Biochemist: The target is a polysaccharide biosynthesis enzyme WcbI domain-containing protein from Mycobacteriales.

Target sequence: MRTSDEELVDGRTRHYGEFYGVVEAPRNDDRKILVVWGNCQAEALRIVLSSSPDLPFRTVRVPPVHELESADMARVEDLTSSAAIIVSQPVRTGYRGFPIGTSDLADLAPSASVIVWPVIRYGGLFPFQVIARHPAQPSAVPAAVPYHDLRTALAVVAGRDRFDEWDVDIAAERIREAAQWSVDQLAVRERRHCDVRISDTLLDLGADAAHTINHPGNRVLLALGGRILDSLGASAPVPPSRDLLGNIRAPLEDG

Starting minibinder: MSRIIRRAIALLQFLILMLRESPKYSDEAPDAGMKLLQAVQSGEMSESEIKSSIEELLNKFMKYDDDDDYFLEDIMIVFILFFGFDDDD

Modelled complex:
């Protein structure tokens, strides 16, 4: 339901306005809904899927699953129960104590097709990058994720004068081994959980593969979106005019 | 002390700190890390034993990584950079 009031709503509620019911569904678009579900990567994938000129579904911008709270559950139920397709990362049943896992959503929409895609992580360009969450602020930390450089953290623990020893002695062979191991871990998770895979594309894309360990580049998103659209019988996606996940970039480690 | 031993000590110290700060891990994980750190610091472990023990520790607790927390996977990448997969004992 759309509110007609001119009440003040915060920027987050307007950002997800259709999800929260403060923005009307498009009047001339009665296509069934395809829900894209997951972490921060989901909105980027939604944009890619929606670029297909003959996609017979419409999409709705949804908050990342780690940002959802108890007040959001009625909205999740309303959106999910009307979905024809659920394009979901593997989210465990009862995630964060809420019924927002992939199987939880499938139960709400038993007629919906479910396509599972991976949480994309690739450490081959950023082998010292770590994401560490503060236990007291889990939802705020993922949204403004503090990427840590382990060389800096280890230097502090061991004493500041040791930072340079770690950096200058890492062989290129070790970096390539770490990149391959990172791809292999993604492939394992894909084989275990996913209907669509993209781990095969990462090494060949080099610097284009990612902006951070968890922010894939547009070429990865287009490959993934293309594979999903192909499985739906829809046309290939259109390359976006900007980097969809490029607002944070880590220095490259390739030597 | 060798570079391998210094890297092992620093990695274990950081790992123990982070495992203790997280409510998702039981005390088993940081306690195992502490026991290994003490063994490394004793000087009685070979560099090959240190490498394999850290790898085993990381693999044992990797199962606590989940949908949005891959901390131990990220640490394993740093382990590979420091020690590699070479069996050069």
């Amino acid at each position: 339901m759309r509110t007609s009031d001119e009440e003040l709503v915060d920027g987050r509620t307007r950002h997800y306005g259709e999800f929260y019911g403060v923005v009307e569904a498009p009047r001339n678009d009665d296509r069934k809904i395809l829900v894209v579900w997951g972490n921060c990567q989901a909105e980027a994938l939604r944009i890619v899927l929606s670029s297909s000129p003959d996609l017979p579904f419409r999409t709705v911008r949804v908050p990342p699953v780690h940002e959802l709270e108890s007040a959001d559950m009625a909205r999740v139920e309303d959106l999910t129960s009307s979905a024809a397709i659920i394009v979901s990362q593997p989210v465990r049943t009862g995630y964060r104590g809420f019924p927002i896992g992939t199987s939880d959503l499938a139960d709400l929409a038993p007629s919906a097709s479910v396509i599972v895609w991976p949480v994309i992580r690739y450490g081959g360009l950023f082998p010292f990058q770590v994401i560490a969450r503060h236990p007291a602020q889990p939802s705020a930390v993922p949204a403004a994720v503090p990427y840590h450089d382990l060389r800096t953290a280890l230097a502090v623990v061991a004493g500041r004068d040791r930072f340079d020893e770690w950096d200058v002695d890492i062989a290129a062979e070790r970096i390539r081994e770490a990149a391959q191991w990172s791809v292999d871990q993604l492939a394992v998770r894909e084989r275990r959980h996913c209907d669509v895979r993209i781990s095969d594309t990462l090494l060949d894309l080099g610097a284009d593969a990612a902006h951070t360990i968890n922010h894939p580049g547009n070429r990865v998103l287009l490959a993934l979106g293309g594979r999903i659209l192909d499985s739906l019988g829809a046309s290939a996606p259109v390359p976006p005019s900007r980097d969809l996940l490029g607002n944070i970039r880590a220095p490259l480690e390739d030597g | 002390m060798s570079r391998i031993i210094r890297r092992a000590i620093a990695l274990l110290q950081f790992l123990i700190l982070m495992l203790r700060e997280s409510p998702k891990y039981s005390d088993e994980a940081p306690d195992a890390g502490m026991k290994l750190l003490q063994a490394v610091q004793s000087g009685e472990m070979s560099e090959s034993e240190i490498k394999s023990s850290i790898e085993e520790l990381l693999n044992k607790f990797m199962k606590y990584d989940d949908d949005d927390d891959y901390f131990l996977e990220d640490i394993m990448i740093v382990f590979i950079l420091f020690f590699g997969f070479d069996d050069d004992d």

Structural biologist: All structures and binding effects here come from computation, not measurement.

Biochemist: The first step makes R7→V, I77→T and F85→A in the binder. R7, in helix 1, lies against the target's W166, while I77 in helix 4 touches P127 and W181, and the loop residue F85 also meets W181. Which way does binding move?

Structural biologist: Neither way, as predicted, so the starting design stays. V7 contacts the target's F163, E165 and W166, while T77 and A85 only graze the surface. Gains in helix 1 may offset the looser fit elsewhere.

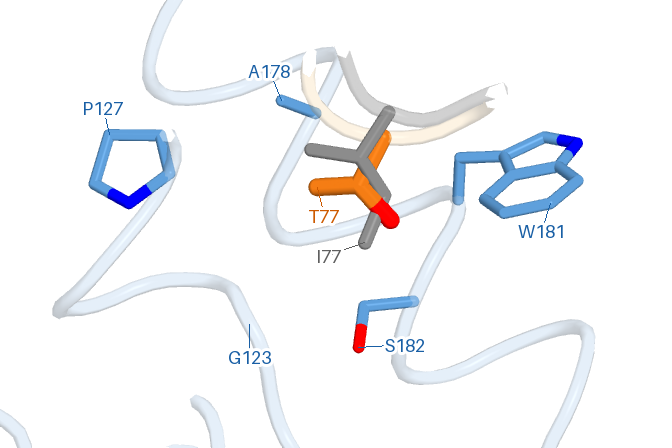
I77→T near the target's P127, A178 and W181, with the old side chain gray, the new one orange and target residues blue. The close-ups each come from a single predicted structure, whose polar contacts are dashed; only those that persist from model to model count as bonds in the text.

Biochemist: Next come R6→I and V78→G. R6, in helix 1, forms a salt bridge with the target's E165 but sits near the positive R162. V78, in helix 4, rests on F128 and L150. Is the pair favourable?

Structural biologist: Yes, it is predicted to be favourable, and this becomes the best design so far. I6 lies against E165, and G78 makes a backbone-to-backbone hydrogen bond with the target's P127. Losing the side chain may let helix 4 settle closer, though relief of repulsion at position 6 could also contribute.

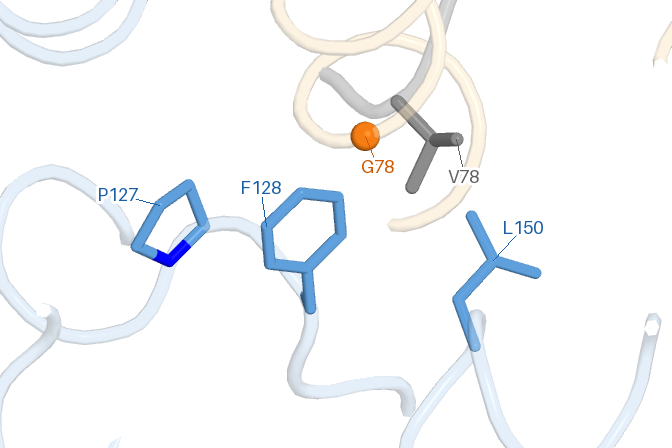
V78→G beside the target's P127, F128 and L150.

Biochemist: L72, in helix 4, has no lasting contact with the target. Does L72→G make the binder bind better?

Structural biologist: No, predicted binding stays about the same, and we keep leucine. G72 makes no contact either. The hydrogen bond from G78 to the target's P127 disappears, so that bond alone may not explain the previous gain.

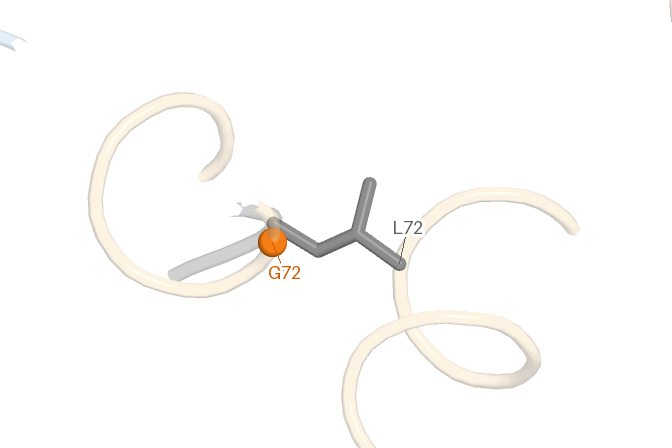
L72→G, with no target residue near enough to be drawn.

Biochemist: Now E73→R with F85→M. E73, in helix 4, touches the target's W181 and Q185 and forms a salt bridge with R189. F85 now just brushes E177 and W181. How does the interaction change?

Structural biologist: The modelled interaction is diminished, so both are dropped. R73 keeps W181 and hydrogen-bonds to Q185, and M85 rests on E177, but the salt bridge is gone. Putting a positive charge where R189 had an acidic partner is the likely cost, although the substitutions are not separated.

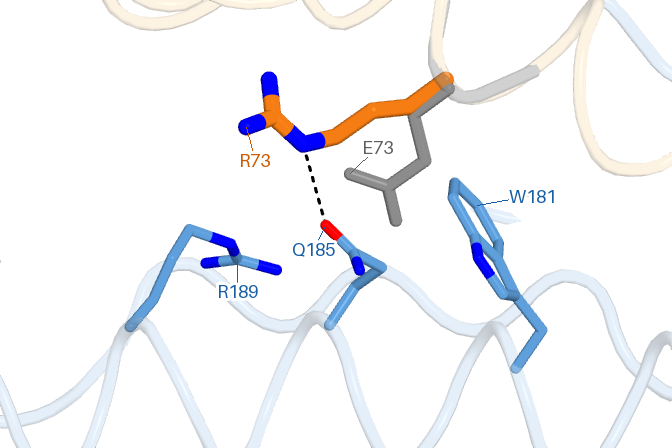
E73→R among the target's W181, Q185 and R189.

Biochemist: Take L11→Q, Y70→F and F85→I. L11, in helix 1, contacts the target's L154. Y70, in the loop before helix 4, lies on R121 and R189, and F85 has its light contact with E177 and W181. Do these weaken or strengthen binding?

Structural biologist: They weaken it in the prediction, and none is kept. Q11 still meets L154, F70 retains only R121, and I85 has no stable partner. The binder's D67 also loses its salt bridge to R92. A polar amide against leucine, or the missing tyrosine hydroxyl, could be responsible.

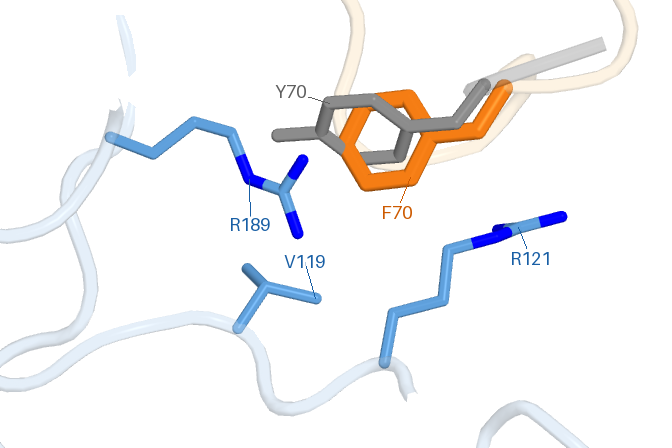
Y70→F near the target's V119, R121 and R189.

Biochemist: L81, in helix 4, sits among the target's P127, F128, I170, R174 and I175. In which direction does L81→V take binding?

Structural biologist: Predicted binding improves, making this the best design so far. V81 keeps the hydrophobic partners, and its backbone hydrogen-bonds to R174. The binder's I77 now reaches G123, and D68 hydrogen-bonds to Y95. I infer that a shorter nonpolar side chain fills this pocket while letting the helix seat better.

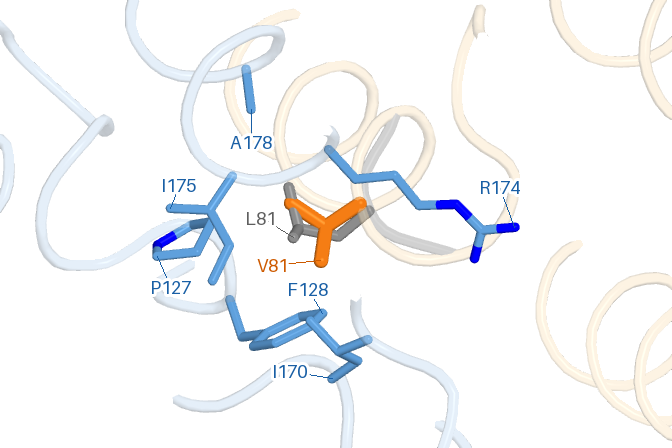
L81→V among the target's P127, F128, I170, R174 and I175.

Biochemist: Then R7→I, Y70→R and F85→A. R7 touches the target's W166 and now hydrogen-bonds to the backbone of E165. Y70 lies on R121 and R189, and F85 skims E177. Would you call this set favourable?

Structural biologist: Yes, the prediction is favourable, and all three enter the best design so far. I7 rests on W166, R70 keeps both arginine contacts despite the like charge, and A85 still skims E177. Isoleucine plausibly suits the tryptophan ring, but the contacts offer no clear explanation, and no one substitution can take the credit.

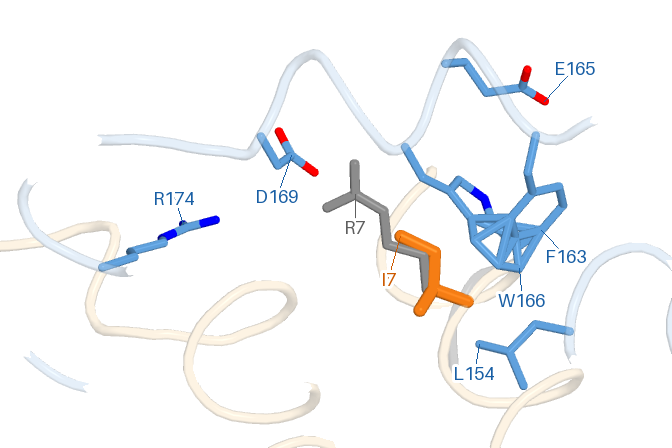
R7→I near the target's F163, E165, W166 and R174.

Biochemist: With I7 against the target's W166, does I7→L give better binding?

Structural biologist: No, computed binding is about level, so isoleucine stays. L7 contacts the target's F163 instead. Trading one aromatic neighbour for another seems to be an even exchange.

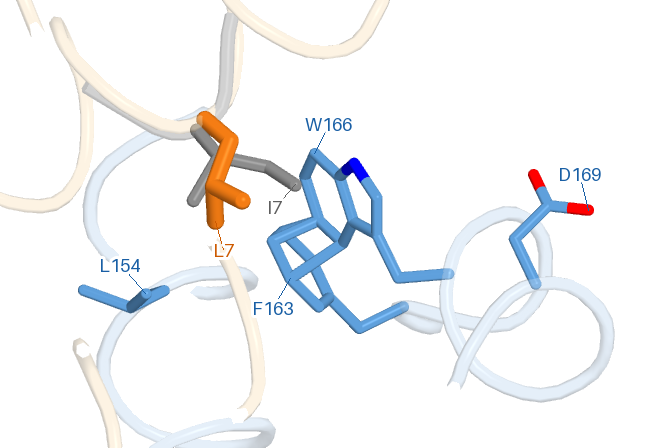
I7→L near the target's F163 and W166.

Biochemist: What do M76→F and D86→P do to the interaction? M76, in helix 4, touches the target's W181, and D86, in the tail, has a salt bridge with R174.

Structural biologist: They leave the modelled interaction essentially unaltered and are not carried forward. F76 still lies on W181, while P86 makes no lasting contact. The tail's salt bridge looks dispensable, unless the phenylalanine compensates for it.

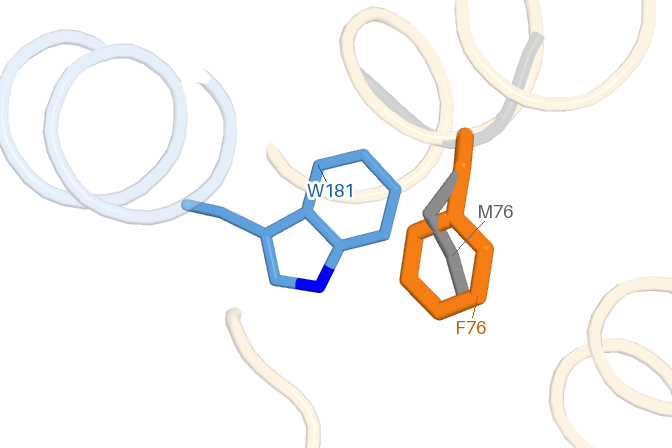
M76→F beside the target's W181.

Biochemist: D69, in the loop before helix 4, only grazes the target's I131. Does D69→T strengthen or weaken binding?

Structural biologist: It is predicted to weaken binding, so aspartate stays. T69 has no stable contact, and its neighbours suffer: the binder's D68 leaves Y95 and F71 leaves V130. The aspartate may help shape the loop, or supply negative charge near an arginine-rich surface.

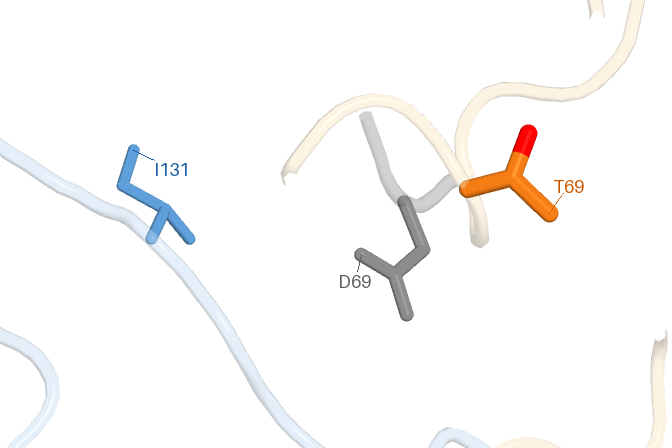
D69→T near the target's I131.

Biochemist: D74, in helix 4, forms a salt bridge with the target's R121, touches V130 and hydrogen-bonds to the backbone of I131. Which way does binding go with D74→V?

Structural biologist: Predicted binding deteriorates sharply, and valine is rejected. V74 touches V130 and L150 but can make neither polar interaction. The binder's R70 also loses R189, and F71 loses V130. The carboxylate probably anchors this end of the helix in a way hydrophobic contact cannot replace.

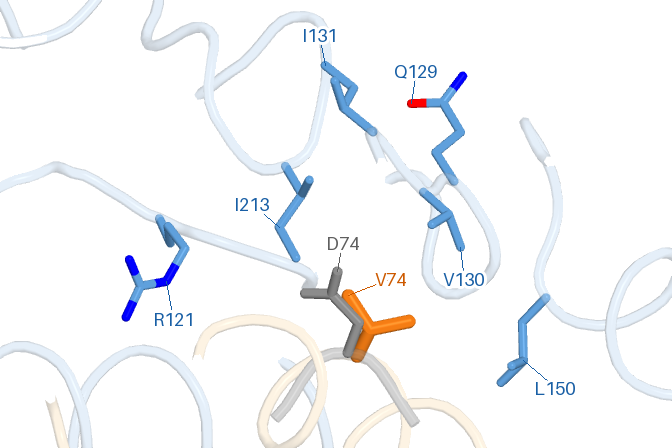
D74→V among the target's R121, V130, I131 and L150.

Biochemist: Consider I4→K, I7→Y and G78→L. I4, in helix 1, has no regular target contact, I7 lies on the target's W166, and G78 has its backbone bond to P127. Is that a favourable change?

Structural biologist: No, it is predicted to be strongly unfavourable, and we keep none of it. K4 makes no contact, and Y7 stays on W166. L78 touches L150 but loses the P127 bond, while the binder's F71 leaves A132 and I75 leaves V130. Bulk at position 78 may push helix 4 away, consistent with the earlier gain when valine was removed, but the other substitutions may share the blame.

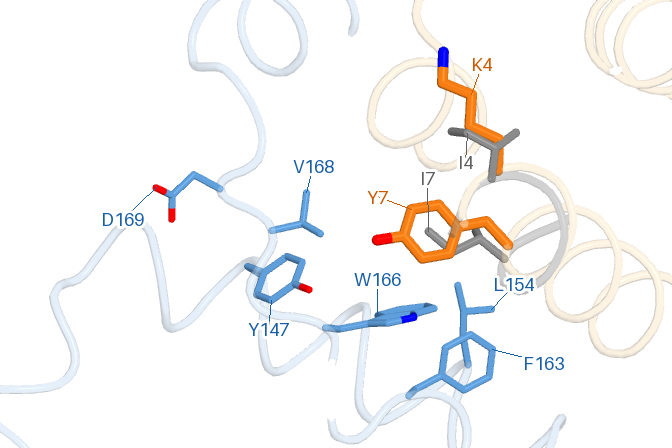
I7→Y and I4→K, with the target's L154, F163, W166 and V168.

Biochemist: Do R3→H and I77→Y make it bind better? R3, in helix 1, contacts the target's E165 and V168, and I77 sits against G123, P127, W181 and S182.

Structural biologist: No, it is expected to bind far worse, so both are discarded. H3 shifts to W166 and D167, hydrogen-bonding to the backbone of D167. Y77 keeps the same neighbours and adds a hydrogen bond to S182. These contacts do not explain the drop, though a tyrosine ring could crowd that site.

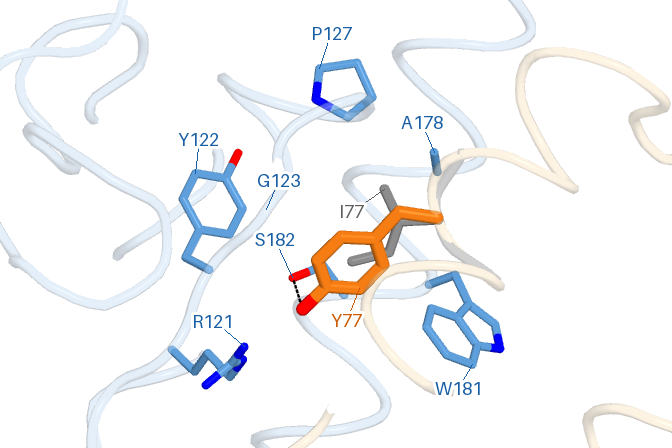
I77→Y among the target's G123, P127, W181 and S182.

Biochemist: Now R70→P and D74→N. R70 lies along the target's R121 and R189, and D74 engages R121, V130 and the I131 backbone. What happens to the interaction?

Structural biologist: It is greatly diminished in the prediction, and neither is retained. P70 touches only R121. N74 keeps V130 but loses both the salt bridge and the backbone hydrogen bond. Asparagine is close to aspartate in shape, so this and the valine result suggest that the charge matters, although proline may also distort the loop.

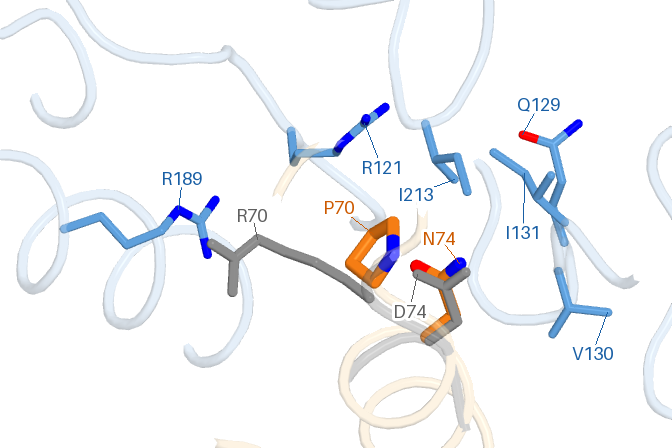
D74→N and R70→P near the target's R121, V130, I131 and R189.

Biochemist: Next are M18→L, D67→E and D69→Y. M18, in helix 1, brushes the target's A132, R133 and P135. In the loop, D67 rests on V119 and D69 grazes I131. Is binding weakened or strengthened?

Structural biologist: Weakened, by the prediction, so the best design so far stands. L18 settles on A132 and P135, but E67 only skims V119 and R121, and Y69 has no stable partner. As with D69→T, the binder's D68 leaves Y95 and F71 leaves V130, which makes position 69 the likeliest cause.

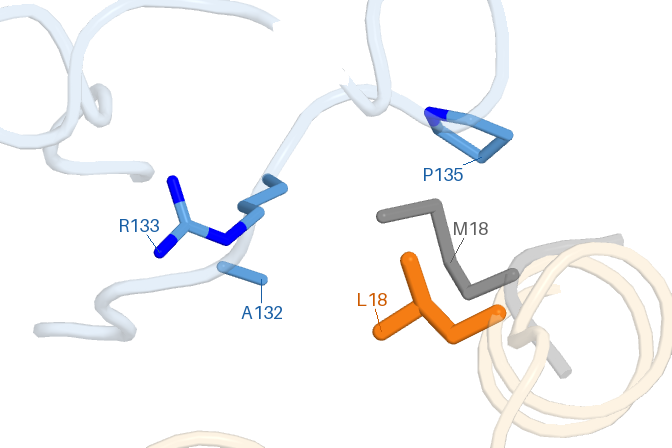
M18→L beside the target's A132, R133 and P135.

Biochemist: M76 lies against the target's W181. Does M76→K shift binding in either direction?

Structural biologist: No clear shift is predicted, and methionine stays. K76 also lies on W181, presumably using the hydrocarbon part of its side chain. Methionine, phenylalanine and lysine all seem able to provide that contact.

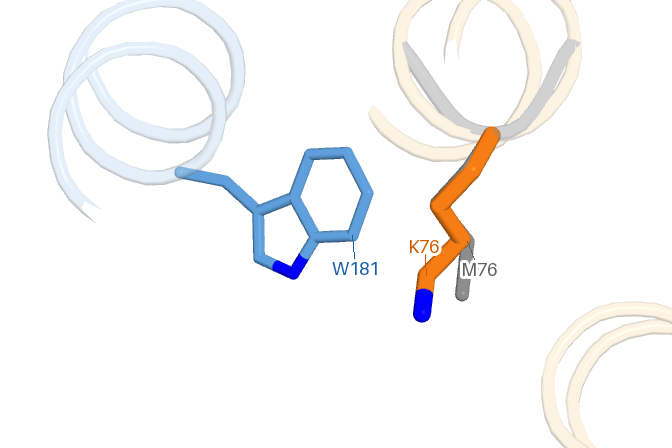
M76→K beside the target's W181.

Biochemist: Which design is best overall?

Structural biologist: The one carrying R6→I, R7→I, Y70→R, V78→G, L81→V and F85→A. It is predicted to bind far better than the start, with a confidently modelled interface.

Final sequence: MSRIIIIAIALLQFLILMLRESPKYSDEAPDAGMKLLQAVQSGEMSESEIKSSIEELLNKFMKYDDDDDRFLEDIMIGFIVFFGADDDD

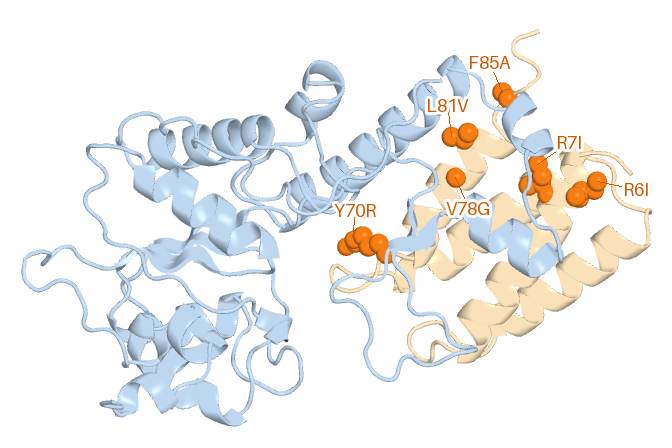
The whole final complex, with the target pale blue, the binder pale orange and side chains that differ from the start as orange spheres.

Biochemist: So what does this target want from a binder?

Structural biologist: The predictions favour a closely seated helix 4 with an acidic anchor. The clearest requirement is aspartate at binder position 74, pairing with the target's R121 and the I131 backbone. D69 seems to support the adjoining loop, and E73 complements the target's R189.

Along that helix, compact side chains are favoured: valine at 81 against the target's P127, F128 and I170, and probably glycine at 78 and isoleucine at 77. The binder's F14 and F82 cover the hydrophobic patch around L150 and L154, though neither is varied here. Isoleucine or leucine suits position 7, near the target's W166 and F163, while positions 72 and 76 are tolerant.

The predictions argue against replacing D74 or D69. Less certainly, because these come with other substitutions, they also disfavour a positive charge at 73 and bulky side chains at 77 or 78.